Minibinder replacements against a Cellulosilyticum DUF6514 family protein

A tyrosine on a strand of the target, a DUF6514 family protein from Cellulosilyticum, marks one end of a run of backbone hydrogen bonds to a 94-residue minibinder. The binder pairs its fourth strand with this target strand and lays its first helix against the target's N-terminus. All structures and binding outcomes here come from computation, not experiment.

Target sequence: MTIEKVLVGKNDLPLGTVNYYMIKKLGYYGEDFYGVEVAESSSDQMTSHIEYFSENAAEANELVTALYKNSVSGVHLQEVIDELIH

Starting binder: MSDYKWDIDVEKEEDGSLDAEIDVESEEKGVKADVEVYLPFDKEKNELKPSKDIISIVANFEEGVSEEEQKKIVEEILEKIDEMVKNGELPKYQ

The two are predicted to dock like this:
């Protein structure tokens, strides 16, 4: 299985760098399945919050763009996705 | 092939969803990662349906793990998860 990642934006913050990616994989049935990744780098570790949630690339692109523009932390990603899907 | 040591602990929720905690290590490659994966359960079909529902992953990597290596680890985790769903089995600890 191959994951595709496209960097949408990057925020350089005092605590470290936050990268926002639109991501794509093959779903269980062979369909394209899209999501977002918020990758946070510090001097000690790297943390990636990953959510695959849509077959619609435009929906994933809109979300990741909004996350980037609002500097949303990865720890809030699941809550944001849950609100969007519910 | 055992480039990595995998330690997978899976808990099944009351609604049938899975919460998997995965520890990955390789002394040779200097890799240590802690990954959590959540797969919801489709009650209408009485099965796990990761391709239809949200798949949540939180991956923590130690300093020095390259972006390429991180991507490879996530790809292998997704393959392991897909295999568990296909077989209907939970991985045994160890």
């Amino acid at each position: 299985m191959t994951i595709e990642k496209v960097l949408v934006g990057k925020n350089d913050l005092p605590l470290g760098t936050v990268n926002y990616y639109m991501i794509k994989k093959l779903g269980y049935y062979g369909e394209d399945f899209y999501g977002v990744e918020v990758a946070e780098s510090s001097s000690d570790q790297m943390t990636s919050h990953i959510e695959y949630f849509s077959e619609n690339a435009a929906e994933a692109n809109e979300l990741v763009t909004a996350l980037y523009k609002n500097s949303v932390s990865g720890v809030h990603l699941q809550e944001v996705i849950d609100e969007l899907i519910h | 092939m055992s480039d990595y040591k995998w330690d997978i602990d899976v808990e099944k929720e009351e609604d049938g969803s899975l919460d998997a905690e995965i520890d990955v290590e390789s002394e040779e490659k200097g890799v240590k990662a802690d990954v959590e994966v959540y797969l919801p359960f489709d009650k209408e079909k009485n099965e796990l349906k990761p391709s239809k529902d949200i798949i949540s992953i939180v991956a923590n990597f130690e300093e020095g793990v390259s972006e390429e290596e991180q991507k490879k680890i996530v790809e292998e985790i997704l393959e392991k998860i897909d295999e568990m769903v296909k077989n209907g089995e939970l991985p045994k600890y160890q």

Each candidate is made from the parent, the best design so far. Residues belong to the binder unless marked as the target's.

Relative to the parent, the Phe61→Pro variant is predicted to bind worse. Proline, which has no amide hydrogen, rests against target Met46 but loses the backbone bond to it. The binder shifts and its pairing with target Ile50 and Tyr52 also goes, suggesting that the disruption spreads along the fourth strand.

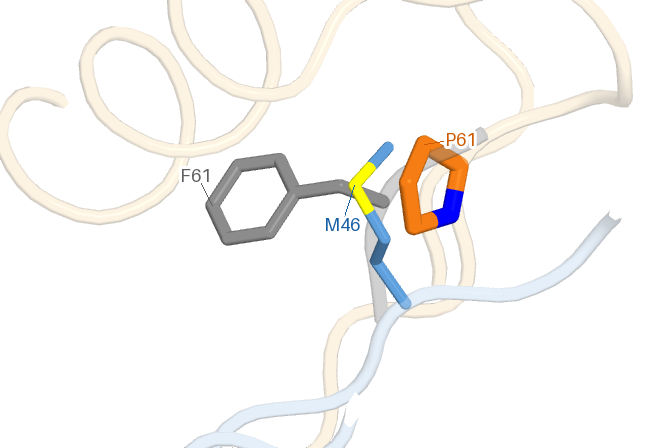
Phe61→Pro beside target Met46, with the old side chain gray, the new one orange and the target's residues blue. Throughout, dashed lines are the polar contacts of just the one model drawn; the text follows the consensus of the predictions, so the two can differ.

The binder carrying Glu63→Gly shows no real change in predicted affinity. This loop position stops packing against target Asp44 but keeps its backbone bond there, so the side chain seems dispensable. The parent stays.

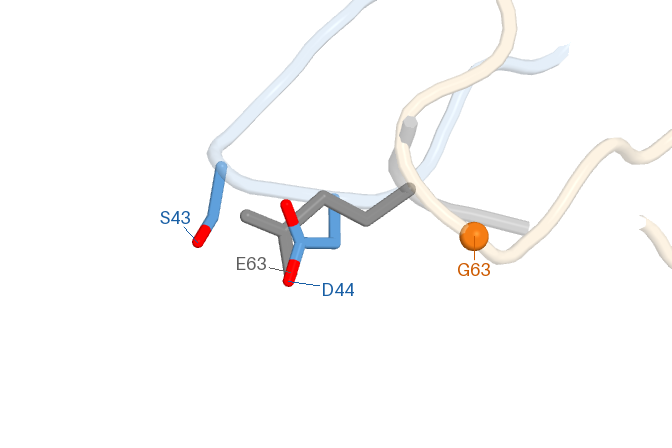
Glu63→Gly with target Ser43 and Asp44.

Val74→Ile is predicted to render the binder far more potent at binding. Both side chains reach from the first helix to target Ile3 and Ile50, and the extra carbon plausibly fills that hydrophobic space better. Asp53 also gains a salt bridge and a backbone hydrogen bond to target Lys25. This candidate becomes the parent.

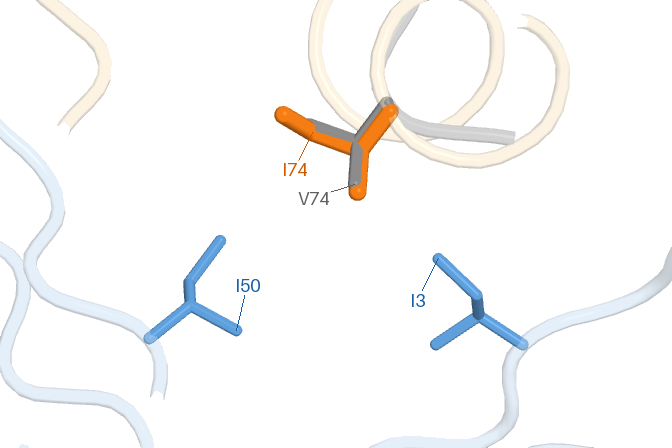
Val74→Ile with target Ile3 and Ile50.

Asn60→Phe weakens the modelled association. On the fourth strand, a hydrogen bond to target Thr47 gives way to nonpolar contact, which may suit the threonine hydroxyl less well. Asp53 also loses its backbone bond to target Lys25.

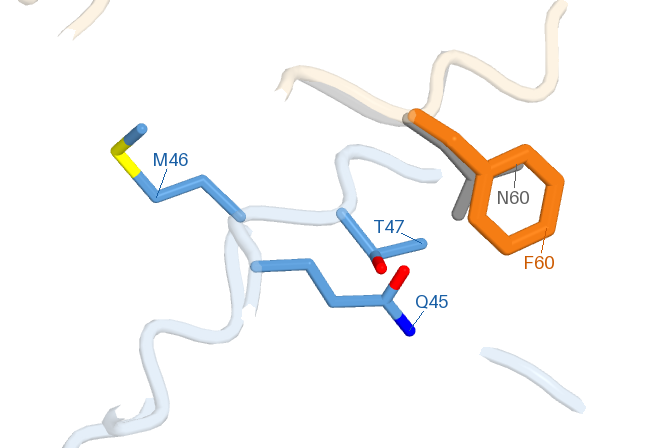
Asn60→Phe with target Gln45, Met46 and Thr47.

The computed affinity of the Ala59→Gly, Gly64→Trp and Glu79→Asp variant comes out far behind. Gly59 still pairs with target Ser48, Trp64 finds no stable partner, and Asp79 gains a bond to the target Met1 backbone. Asp53 loses its bonds to target Lys25. Glycine may loosen the strand, but its effect is not isolated.

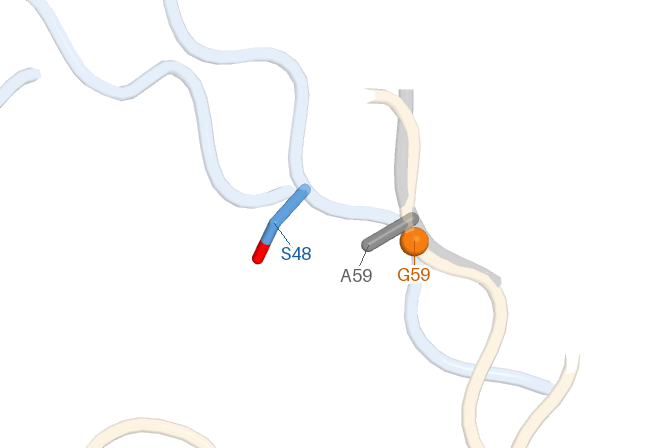
Ala59→Gly with target Ser48.

The combination of Tyr38→Phe, Phe61→Leu and Glu62→Ser is predicted to bind far worse. Positions 38 and 62 only graze the target before and after. Leu61 keeps the backbone bond to target Met46 without the ring's packing, while Ile74 and Leu78 lose hydrophobic contacts, suggesting a looser fit of the helix.

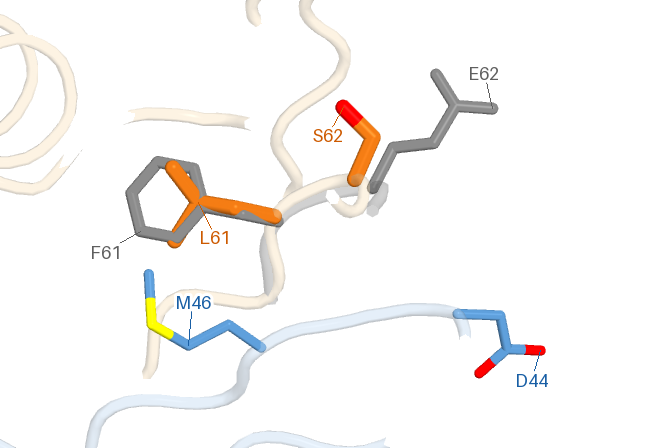
Phe61→Leu and Glu62→Ser with target Asp44 and Met46.

The binder carrying Asp53→Ala, Glu63→Lys and Tyr93→Phe shows a gain in predicted affinity and becomes the parent. In the loops, Ala53 gives up the bonds to target Lys25 and Tyr28, and Lys63 only brushes target Asp44. Position 93 still makes no lasting contact. These changes do not explain the gain, but nearby adjustments might: Glu36 bonds to target Gln78, and Pro50 and Ser51 settle against target Tyr28 and Tyr29, respectively.

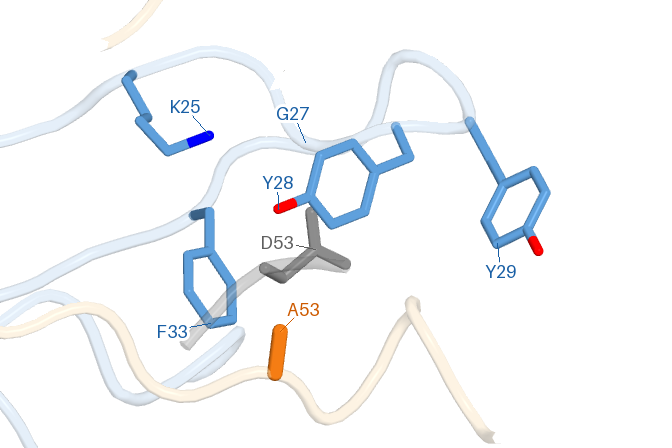
Asp53→Ala with target Lys25, Tyr28 and Phe33.

Ile55→Val, Asn60→Ser, Glu75→Asp and Leu78→Phe are expected to render the binder far less potent at binding. Both strand replacements keep their hydrogen bonds. On the helix, the shorter Asp75 scarcely reaches target Met1, Thr2 and Ile3, and Phe78 loses target Met1. A poorer hold on the N-terminus is a plausible cause.

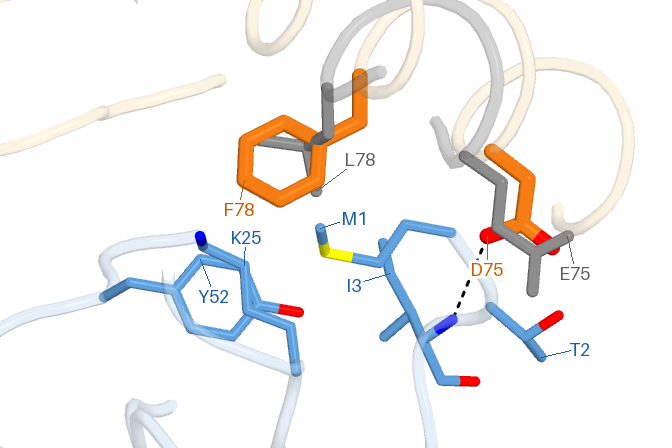
Leu78→Phe and Glu75→Asp with target Met1, Thr2, Ile3 and Tyr52.

Together, Ala59→Phe, Asn60→Arg, Leu78→Ala and Val85→Ile greatly weaken the modelled association. Phe59 reaches target Ile50, but Ile57 loses its packing there. Arg60 lacks the bond to target Thr47, and Ile85 draws back from target Tyr28. Ala78 gives up leucine's packing with target Met1, Ile3 and Tyr52, probably leaving a gap.

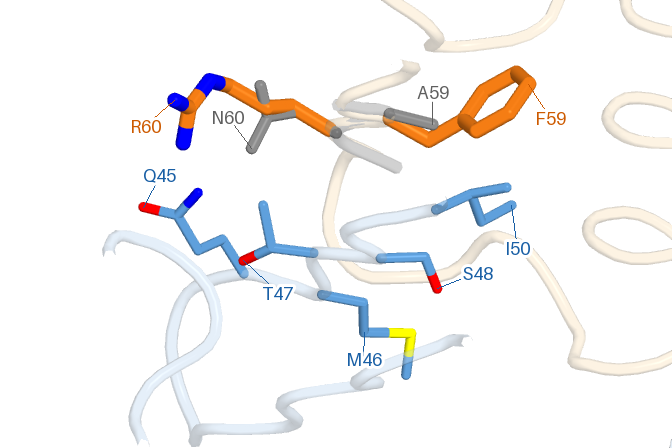
Ala59→Phe and Asn60→Arg with target Thr47, Ser48 and Ile50.

With Ser51→Ile, Phe61→Tyr, Ile74→Phe and Asp82→Glu, computed affinity comes out far behind. The binder docks differently: Phe74 lies on target Met46 through Ser48, Tyr61 pairs with target Asp44, and Ile51 meets target Lys25, whose salt bridge to position 82 is gone. A ring at 74 may be too large for isoleucine's place, though any of these replacements could contribute.

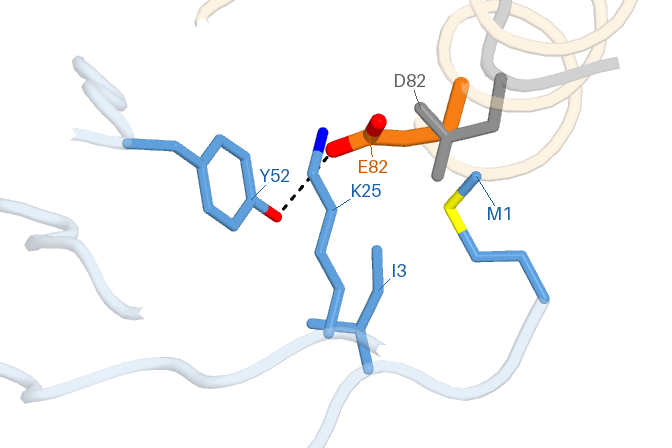
Asp82→Glu with target Met1, Ile3, Lys25 and Tyr52, the old binder laid onto the new pose.

The candidate with Ser51→Gln, Ser56→Met and Asp82→Arg is predicted to bind far worse. It cannot be placed reliably on the target, so its contacts are unknown. On chemical grounds, methionine cannot reproduce serine's hydrogen bond to target Glu51, and arginine could repel target Lys25, which Asp82 attracts.

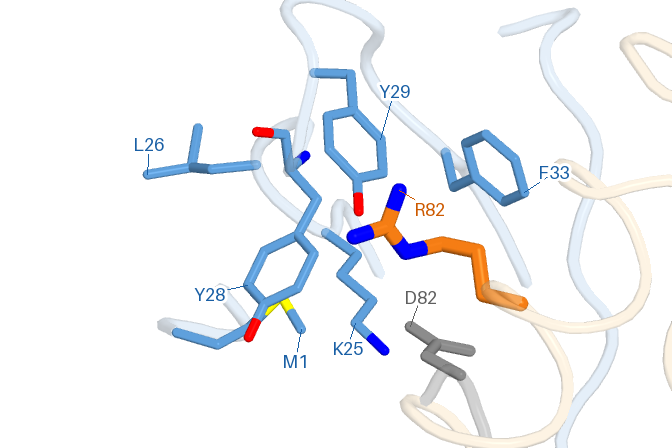
Asp82→Arg with target Met1, Lys25 and Tyr28.

The binder carrying Ile54→Val, Ile57→Ser and Lys71→Arg shows a large loss of predicted affinity. It sits in another register, with Ser57 pairing to target Ser48 instead of Ile50. Position 54 moves from target Ile85 to Glu51, and position 71 from target Ile3 to Met46. The binder's isoleucines may help set the strand's alignment.

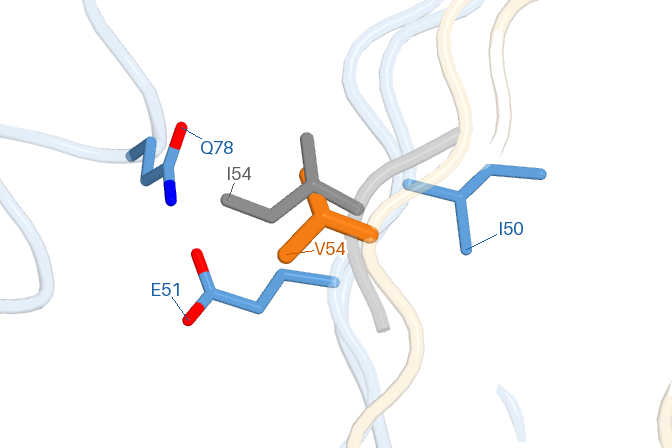
Ile54→Val with target Ile50, Glu51 and Gln78, the old binder laid onto the new pose.

Gln94→Asn is expected to leave the binder about equally potent at binding. Neither amide makes lasting contact with the target from the end of the chain. The parent stays.

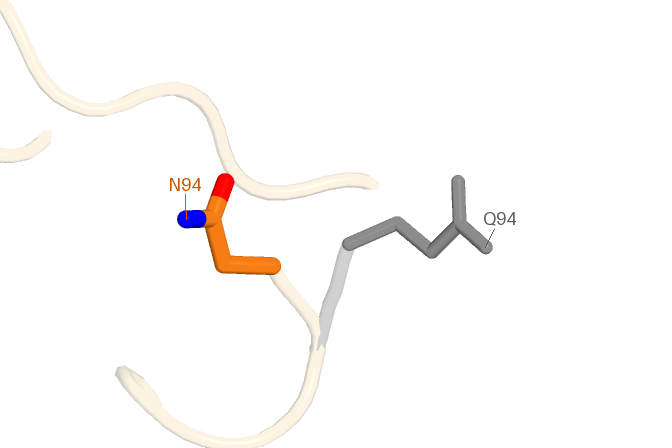
Gln94→Asn, with no target residue near enough to draw.

Val58→Ser, Lys63→Leu and Asp82→Tyr greatly weaken the modelled association. Leu63 lies along target Ser43 through Met46, and Tyr82 bonds to the backbone of target Gly27 and Tyr28. These gains apparently cannot offset losing the salt bridge to target Lys25, the bond to target Thr47, and strand packing against target His49, Ile50 and Ile85.

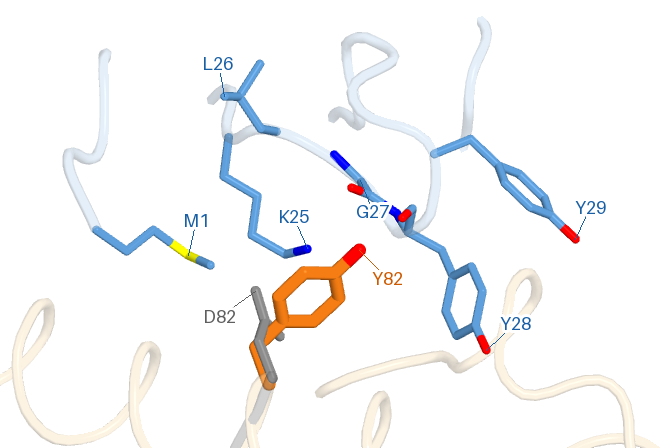
Asp82→Tyr with target Met1, Lys25, Gly27 and Tyr28.

The computed affinity of the Val58→Glu variant comes out about even. Glutamate lies against target His49 as valine does, probably through its methylene groups, so this strand position seems to tolerate a charge. The parent stays.

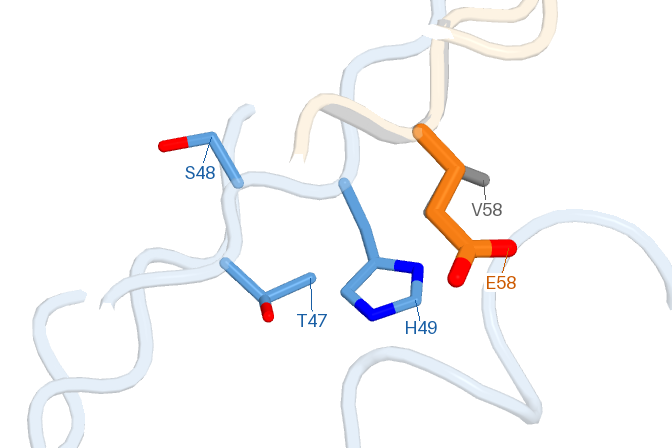
Val58→Glu with target Thr47, Ser48 and His49.

The combination of Asn46→Pro, Ile55→Leu, Gln70→Lys and Leu78→Ile is predicted to bind far worse. Pro46 and Lys70 have no stable target partner, while Leu55 and Ile78 add contact with target Tyr52 and Lys25, respectively. These local contacts do not explain the drop, although elsewhere Glu36 loses its bond to target Gln78 and Phe61 its packing with target Met46.

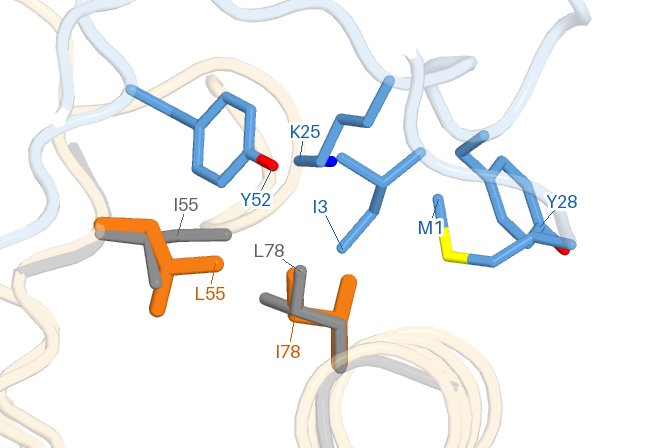
Leu78→Ile and Ile55→Leu with target Met1, Ile3, Lys25 and Tyr52.

The binder carrying Glu36→Met, Phe61→Pro and Leu78→Met shows a large loss of predicted affinity. Met36 drops the bond to target Gln78, and Met78 trades target Met1 for Lys25. Pro61 again lacks the backbone bond to target Met46, and the strand slips so that Ile55 pairs with target Ile50 instead of Tyr52. This echoes the shift seen with proline alone.

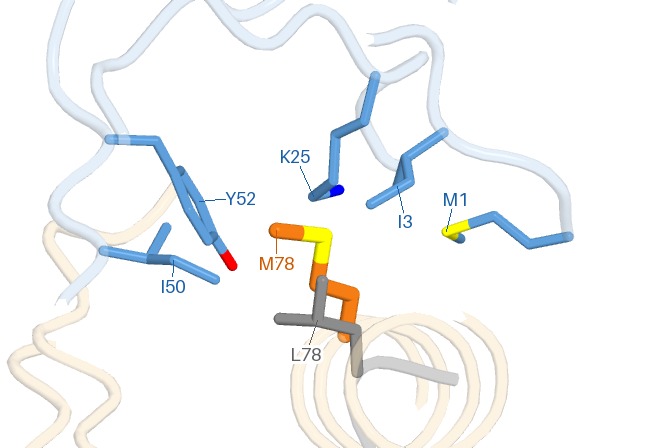
Leu78→Met with target Met1, Ile3, Lys25 and Tyr52.

Ser51→Asp, Ile55→Tyr, Val58→Glu and Gln94→Asn are expected to render the binder more potent at binding, and all are kept. Asp51 touches target Tyr28 as well as Tyr29. Tyr55 keeps the backbone bond to target Tyr52 and adds packing against that residue and target Lys25. The replacements at 58 and 94 change little on their own, so the predicted gain probably comes from Asp51, Tyr55 or both.

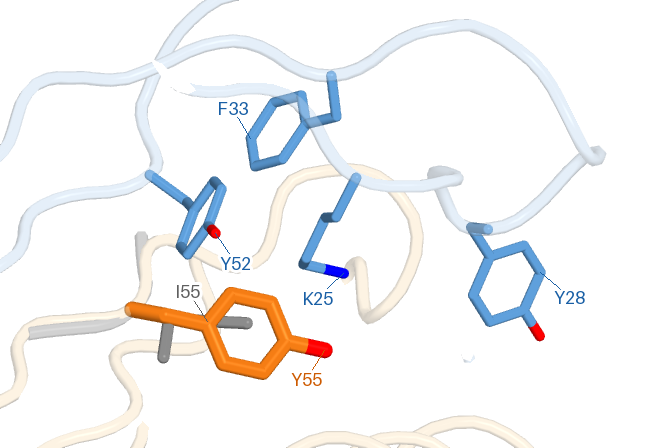
Ile55→Tyr with target Lys25, Tyr28, Phe33 and Tyr52.

This candidate is the best overall, with a confidently modelled interface and far better predicted binding than the start. It carries Ser51→Asp, Asp53→Ala, Ile55→Tyr, Val58→Glu, Glu63→Lys, Val74→Ile, Tyr93→Phe and Gln94→Asn.

Final binder: MSDYKWDIDVEKEEDGSLDAEIDVESEEKGVKADVEVYLPFDKEKNELKPDKAIYSIEANFEKGVSEEEQKKIIEEILEKIDEMVKNGELPKFN

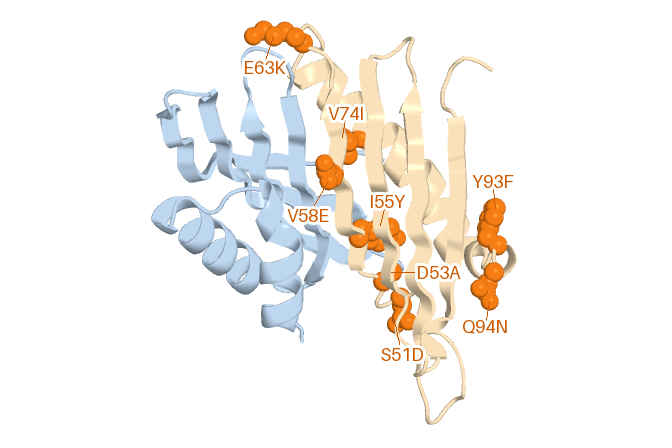
The final complex, with the target pale blue, the binder pale orange and side chains that differ from the start as orange spheres.

The predictions favor an unbroken strand in which binder positions 55, 57, 59 and 61 pair with target Tyr52, Ile50, Ser48 and Met46. Along it, the preferred design has isoleucines at 54 and 57, aromatic rings at 55 and 61, and small polar side chains at 56 and 60 that bond to target Glu51 and Thr47. The preceding loop rests against target Tyr28 and Tyr29.

On the helix, the clearest preference is for isoleucine over valine at 74, against target Ile3 and Ile50. Combined replacements suggest, less firmly, keeping leucine at 78, the reach of glutamate at 75, and aspartate at 82 opposite target Lys25. Positions 58, 63 and 94 tolerate the single replacements tried. The predictions disfavor proline at 61, phenylalanine at 60, and combinations that shift the strand's register or loosen the helix from the target's N-terminus, even when they add contacts elsewhere.